Designing a minibinder for a phosphoesterase

How can a small protein grip a surface that is partly oily and partly charged? This site on a phosphoesterase from Syntrophales mixes strands bearing leucine, valine and methionine with loops rich in aspartate and glutamate. A partner must cover nonpolar side chains while satisfying the polar groups it takes away from water.

Target sequence: MNENKVKIGVLSDTHISGFDQNLKKNIDEHFSDVDLIFHAGDLVDLCVLDLFGDKDVRAVCGNMDNRRVKEELPEHLLMDIAGFKIGLIHGWGSPEGMERRLADRLGKLDCIVFGHTHYPVHKTINGIFFFNPGSAVDKRFARERSIGILELGREIRGRIITIK

Starting binder, 79 residues: MVFFRFKKKKRASERELARVIKKARRRGRLDPKKGRIVLEPEEAEKFYGQKGFRVIILKNAKVLVRIRRSVLERLLKKI

This is the structural model for those sequences.
Amino acid sequence: MNENKVKIGVLSDTHISGFDQNLKKNIDEHFSDVDLIFHAGDLVDLCVLDLFGDKDVRAVCGNMDNRRVKEELPEHLLMDIAGFKIGLIHGWGSPEGMERRLADRLGKLDCIVFGHTHYPVHKTINGIFFFNPGSAVDKRFARERSIGILELGREIRGRIITIK
Amino acid sequence: MVFFRFKKKKRASERELARVIKKARRRGRLDPKKGRIVLEPEEAEKFYGQKGFRVIILKNAKVLVRIRRSVLERLLKKI
């Protein structure tokens, strides 16, 4: 029995300030059975959280968030879930060297979930699983949009879901 | 350094939830119009994963519990 297994819907860089029917549809389709949702920042308005229904949410603010988001949401979160130490933070600067900067900022963790770059990442460096779901909102025709799923059981597993 | 815990918990009884909500109201922490309560982390744990509630962590280790209107109205009548 996987009683301690936790499934997490992960999204980031939504960059919307009102209702988005396409994003709502994708959340309903892909996050219907998750235990909680992580948002790694750049919402840019708290109204984005209303798209998640009754799901518990862990969210941080990013650089492009409006004043109210920055006043209410933390800049990072440290969590203990299913026996794993997990950080959630938006990130900053260029994609180059990001994982090192995040580890220097948050310390030794099992997993660091981040956003900012709009590029999906799921890789382990020095024992830390780095996970970036990409950006959930397409700003240009050629750019792919994505969200993620984290599964916390015997180990941490992450996968990226390209959405339309 | 604070690590916020999350565990899948058995459902808390509606009586237990109503007690916490009414205590928050007496302390001025409930916005009944918006269905919003701000709690300390220990107080909020009963609400994790409960249908009709949504738990969001805020700055300074405060925890927001959003309550669906129909659920809030029902729970405030129970006691």
């Amino acid at each position: 029995m996987n009683e301690n297994k936790v499934k997490i819907g992960v999204l980031s860089d939504t960059h919307i300030s009102g209702f988005d029917q396409n994003l709502k549809k994708n959340i309903d389709e892909h996050f219907s059975d998750v235990d909680l949702i992580f948002h790694a920042g750049d919402l840019v308005d708290l109204c984005v959280l209303d798209l998640f229904g009754d799901k518990d949410v862990r969210a941080v603010c990013g650089n492009m968030d409006n004043r109210r988001v920055k006043e209410e949401l933390p800049e990072h979160l440290l969590m203990d879930i299913a026996g794993f130490k997990i950080g959630l933070i938006h990130g900053w600067g260029s994609p180059e060297g990001m994982e090192r900067r995040l580890a220097d900022r948050l310390g030794k963790l099992d997993c660091i979930v981040f956003g900012h770059t709009h590029y999906p990442v799921h890789k382990t460096i020095n024992g830390i699983f780095f996970f970036n779901p990409g950006s959930a909102v397409d700003k240009r025709f050629a750019r792919e949009r994505s969200i993620g799923i984290l599964e916390l059981g015997r180990e941490i597993r992450g996968r990226i879901i390209t959405i339309k | 350094m604070v690590f916020f815990r999350f565990k899948k918990k058995k459902r808390a009884s509606e009586r237990e939830l109503a007690r916490v909500i009414k205590k928050a109201r007496r302390r001025g922490r409930l916005d009944p119009k918006k269905g919003r309560i701000v709690l300390e982390p220990e107080e909020a744990e009963k609400f994790y994963g409960q249908k009709g509630f949504r738990v969001i962590i805020l700055k300074n280790a405060k925890v927001l519990v959003r309550i669906r209107r129909s659920v809030l109205e029902r729970l405030l009548k129970k006691i």

All structures and outcomes here are computed, and none has been tested in the laboratory. Each mutant is made from, and compared with, the best design so far, called the template. Substitutions are always in the binder, and target residues are identified as such.

Problem. What does F3→D + F4→Q + F6→L do in the binder's N-terminal loop?

Solution. It is predicted to be strongly deleterious. F3 lies against target L78, M79, K85 and L109, and D3 trades these for a salt bridge to target R58. Q4 loses F4's backbone hydrogen bonds to target L78 and D80, L6 keeps only target L36 and I81, and binder K8 lets go of target D35. One new charge pair probably cannot replace so much packing.

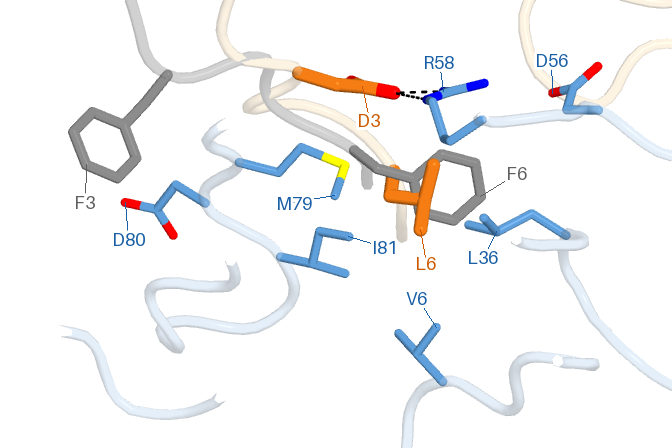
F6→L and F3→D near target L36, R58, M79 and I81, with old side chains gray, new ones orange and target residues blue. Only one of the repeated predictions is pictured each time, with dashes for its possible hydrogen bonds; the text counts only contacts that most of the models share.

Problem. How does F4→Y + K8→R fare in the same loop?

Solution. The pair is predicted to be neutral, so the template stays. Tyrosine keeps a ring on target L77 and both backbone bonds. R8 loses K8's salt bridge to target D35, which suggests that this bridge is dispensable here.

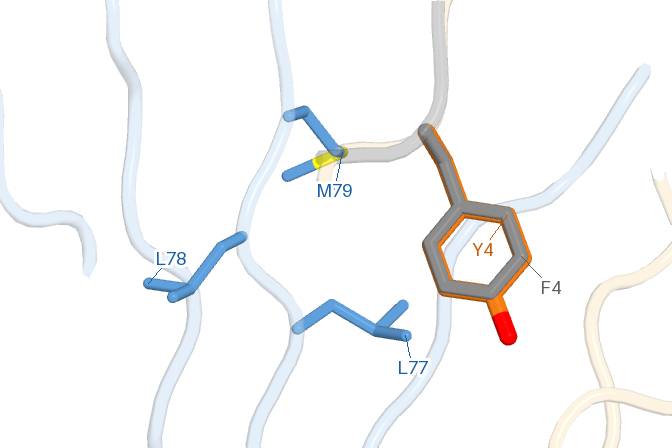
F4→Y beside target L77, L78 and M79.

Problem. What follows from F4→Y + R36→F + Y48→W?

Solution. This mutant is expected to be a weaker binder. Y4 behaves as before, position 36 in the first strand has no lasting target contact, and loop position 48 only grazes target D56 and R58. Suspicion falls on the latter two substitutions, but the contacts do not explain the loss.

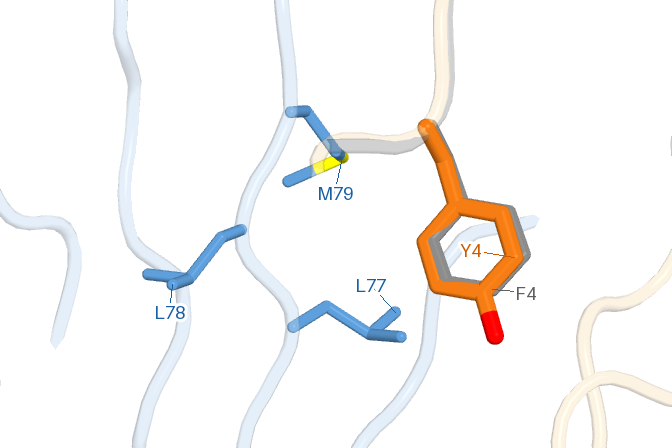
F4→Y with target L77, L78 and M79.

Problem. How does I37→M + I56→N, in the first and second strands, compare?

Solution. It comes out ahead in the prediction and becomes the template. Position 37 stays out of contact, while position 56 moves from target L49 to target V57, which binder R54 now also touches. The second strand may sit more comfortably, though neither substitution can be credited alone.

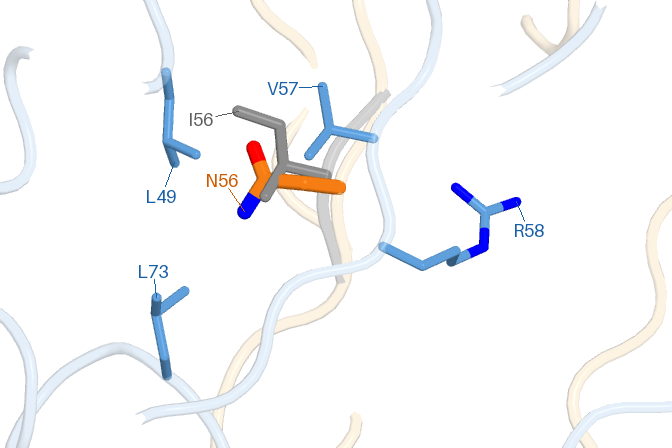
I56→N among target L49, V57, R58 and L73.

Problem. What is the effect of K8→I + R54→Y + K59→R?

Solution. The combination is predicted to destabilize the complex greatly. In the second strand, Y54 loses R54's salt bridge to target D50 and its hydrogen bond to the backbone of target L49. I8 cannot pair with target D35, although R59 gains a bridge to target E75. Removing two positive charges from an acidic surface plausibly outweighs that gain.

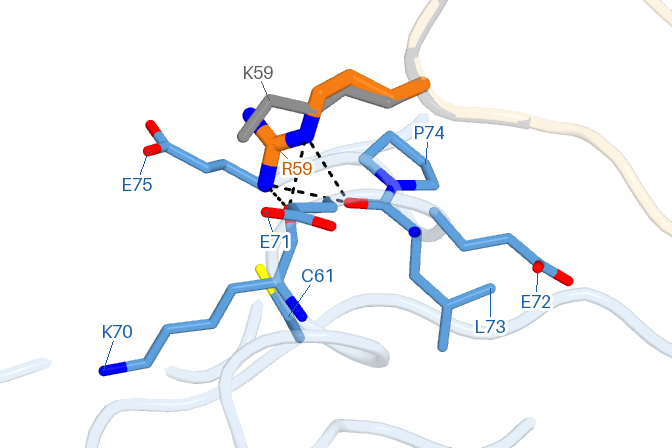
K59→R near target K70, E72, P74 and E75.

Problem. What happens with Y48→I + V55→T + I57→V, in and just before the second strand?

Solution. This mutant is predicted to bind better and is the new template. Threonine keeps valine's branched shape and backbone bonds, and its hydroxyl adds hydrogen bonds to target D56 and R58. V57 still rests on target R58 and L77, and I48 remains marginal. The hydroxyl is an attractive explanation, but it is not tested alone.

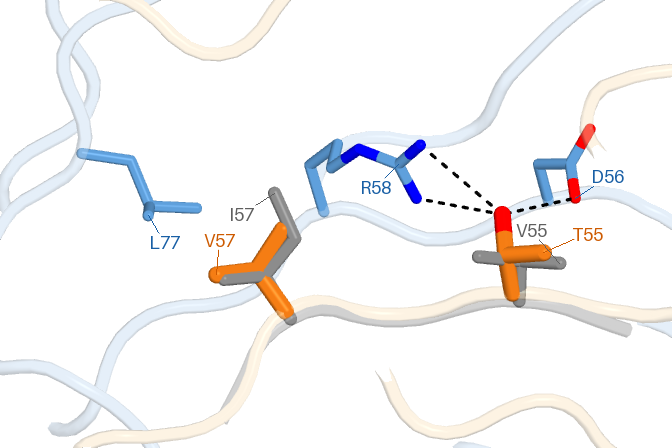
V55→T and I57→V beside target D56, R58 and L77.

Problem. Where does I48→E + T55→V lead?

Solution. The mutant falls far behind in the prediction. E48 forms a salt bridge with target R58, but V55 gives up the hydroxyl's hydrogen bonds. Their loss may be costly, as may placing a carboxylate near target D56.

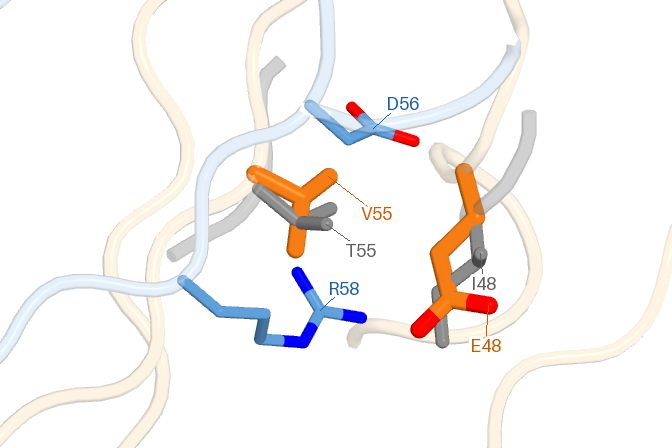
T55→V and I48→E beside target D56 and R58.

Problem. What does F4→E + F6→M + R54→K do?

Solution. A much weaker binder is expected. E4 leaves target L77 and pairs with target R58. M6 retains packing only on target I81, and binder F3 slips off target M79 and L109. K54, though positive, misses target D50, so charge alone does not seem to reproduce arginine's reach.

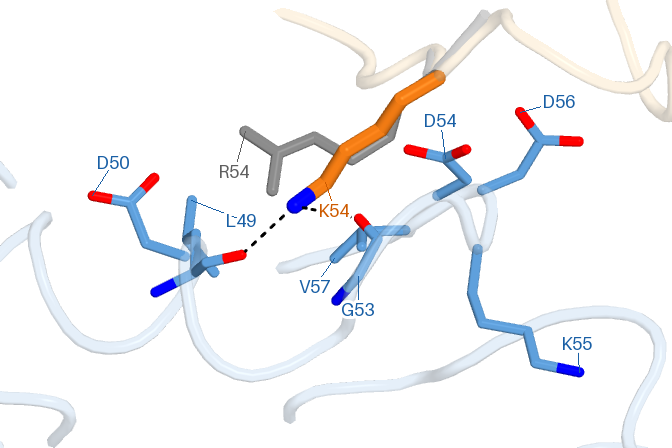
R54→K near target L49, D50, G53 and D54.

Problem. How does F53→E + L64→I, in the second and third strands, fare?

Solution. It is predicted to be highly deleterious. Both positions only brush the target before and after, but binder G52 loses its backbone bond to target D54. Glutamate may be repelled by target D54 and D56, or the binder's fold may suffer; the contacts cannot settle this.

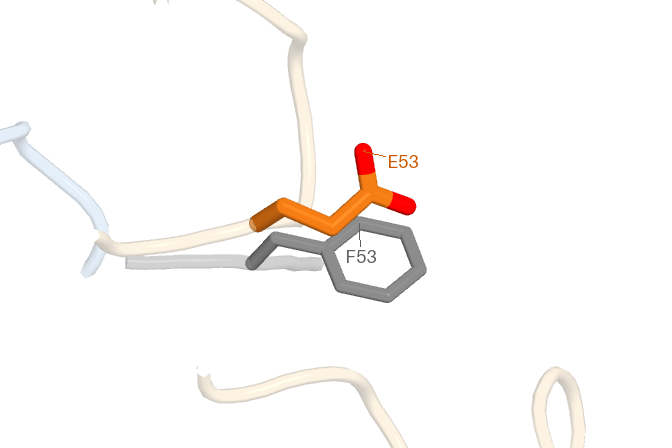
F53→E, with no target residue close enough to be drawn.

Problem. What comes of the two loop substitutions F3→D + I48→L?

Solution. The prediction puts this mutant behind the template. D3 makes a backbone bond to target L78 and touches target L77, but abandons the patch that the phenyl ring covers. Since position 48 stays peripheral, lost nonpolar packing is the likelier cause.

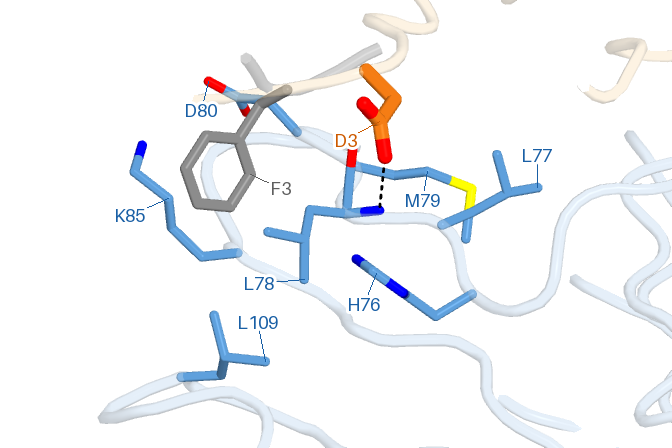
F3→D near target L77, L78, M79, K85 and L109.

Problem. What is the effect of F4→L + L58→N?

Solution. Together they are predicted to destabilize the complex. L4 keeps the backbone bonds but no longer packs against target L77. At the end of the second strand, N58 loosens L58's contact with target E72. Either loss could matter, and leucine appears not to replace the ring at position 4.

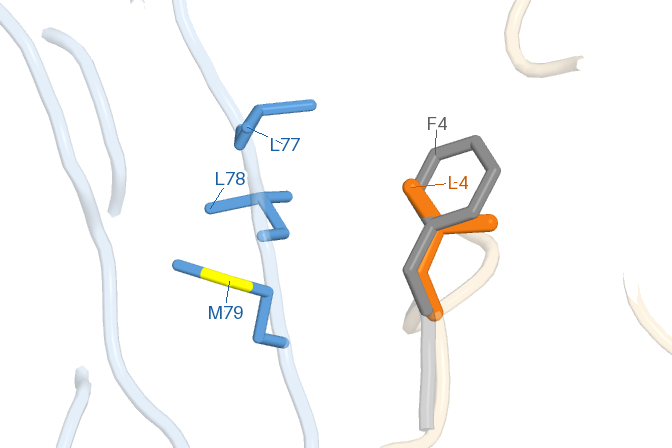
F4→L beside target L77, L78 and M79.

Problem. How does V2→R + F4→Y compare?

Solution. It comes out level in the prediction and is not carried forward. Position 2 merely skims target L78 with either side chain, and Y4 preserves the contacts of F4.

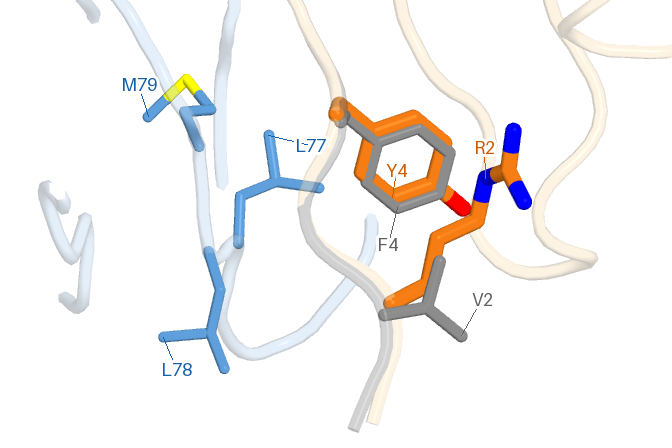
F4→Y and V2→R near target L77, L78 and M79.

Problem. What happens with F4→Y + K9→R + L64→S?

Solution. The predicted effect is neutral, leaving the template unchanged. Y4 again stands in for F4, position 9 has no stable target contact, and S64 drops only a glancing touch on target E72. Position 64 therefore seems not to need a large nonpolar side chain.

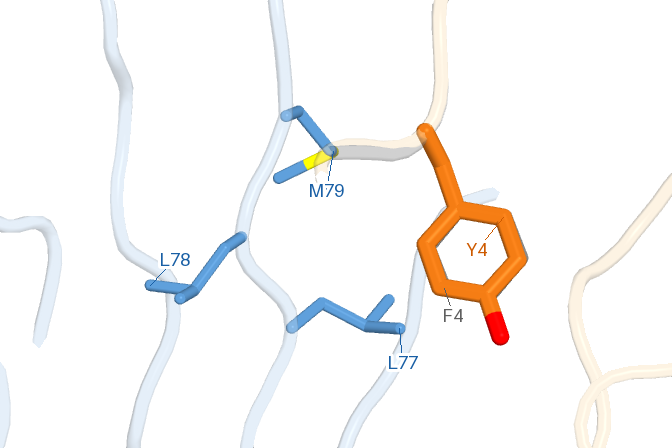
F4→Y next to target L77, L78 and M79.

Problem. What does K8→R + K59→L do in two binder loops?

Solution. The mutant is predicted to bind worse. R8 loses the bridge to target D35. L59 keeps the backbone bond to target E72 and packs on target E71, L73 and P74, but lacks lysine's amine to bond with the backbone of target K70. Because K8→R is tolerated in an earlier mutant, position 59 is the likelier cause.

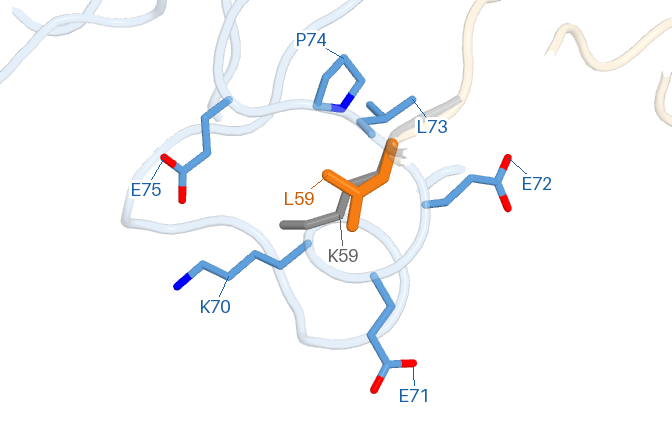
K59→L near target K70, E71, E72, L73 and P74.

Problem. How does I48→V + N56→A fare?

Solution. It is expected to be a weaker binder. V48 remains at the margin, A56 loses asparagine's packing on target V57, and binder L58 comes off target E72. Alanine may be too small to seat the strand, though the two substitutions are not separated.

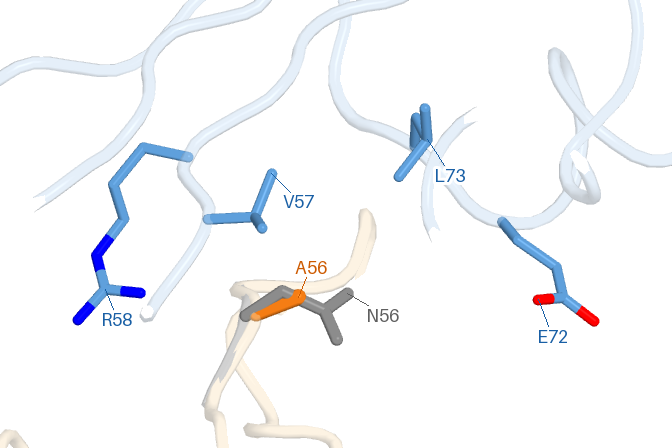
N56→A near target V57, R58, E72 and L73.

Problem. What follows from F3→Q + I48→H + T55→Q?

Solution. It is predicted to be severely deleterious. The binder cannot be placed reliably on the target, so no new contacts can be read. Removing both the F3 ring and the T55 hydroxyl may weaken two parts of the interface at once.

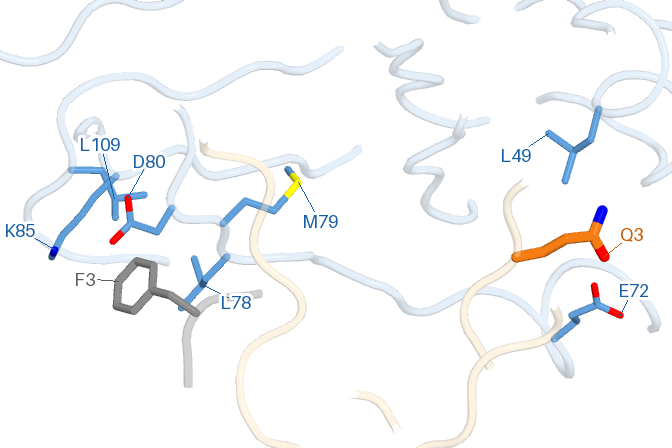
F3→Q, overlaid on the template's pose, near target L78, M79, K85 and L109.

The best design overall is the last template, carrying I37→M + Y48→I + V55→T + I56→N + I57→V. It is predicted to bind better than the start, with a confidently modelled interface.

Final binder: MVFFRFKKKKRASERELARVIKKARRRGRLDPKKGRMVLEPEEAEKFIGQKGFRTNVLKNAKVLVRIRRSVLERLLKKI

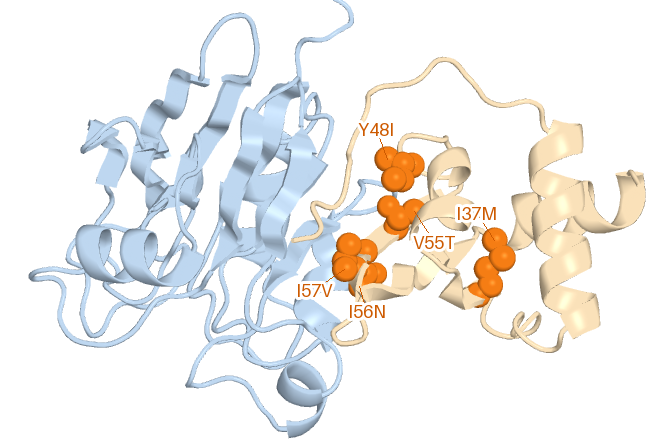
The final complex, with the target pale blue, the binder pale orange and side chains that differ from the start as orange spheres.

What does this target want from a binder? The predictions favor aromatic rings in the N-terminal loop: F3 over target L78, M79, K85 and L109, phenylalanine or tyrosine at position 4 on target L77, and F6 against target V6, L36 and I81. Backbone bonds from binder positions 4 and 6 to target L78 and D80 hold this loop in place.

Along the second strand and just beyond, the predictions favor well-placed polar groups: R54 reaching target D50, T55 bonding to target D56 and R58, N56 against target V57, and K59 donating a hydrogen bond to the backbone of target K70. Binder V57 and L58 supply packing. Positions 2, 9 and 64 appear more tolerant.

The predictions disfavor stripping away the rings, the arginine at 54 or the hydrogen-bond donors at 55 and 59. They also disfavor added acids: every mutant with a new aspartate or glutamate falls behind, even when it pairs with target R58. Because all substitutions come in combinations, these preferences for individual positions remain inferences.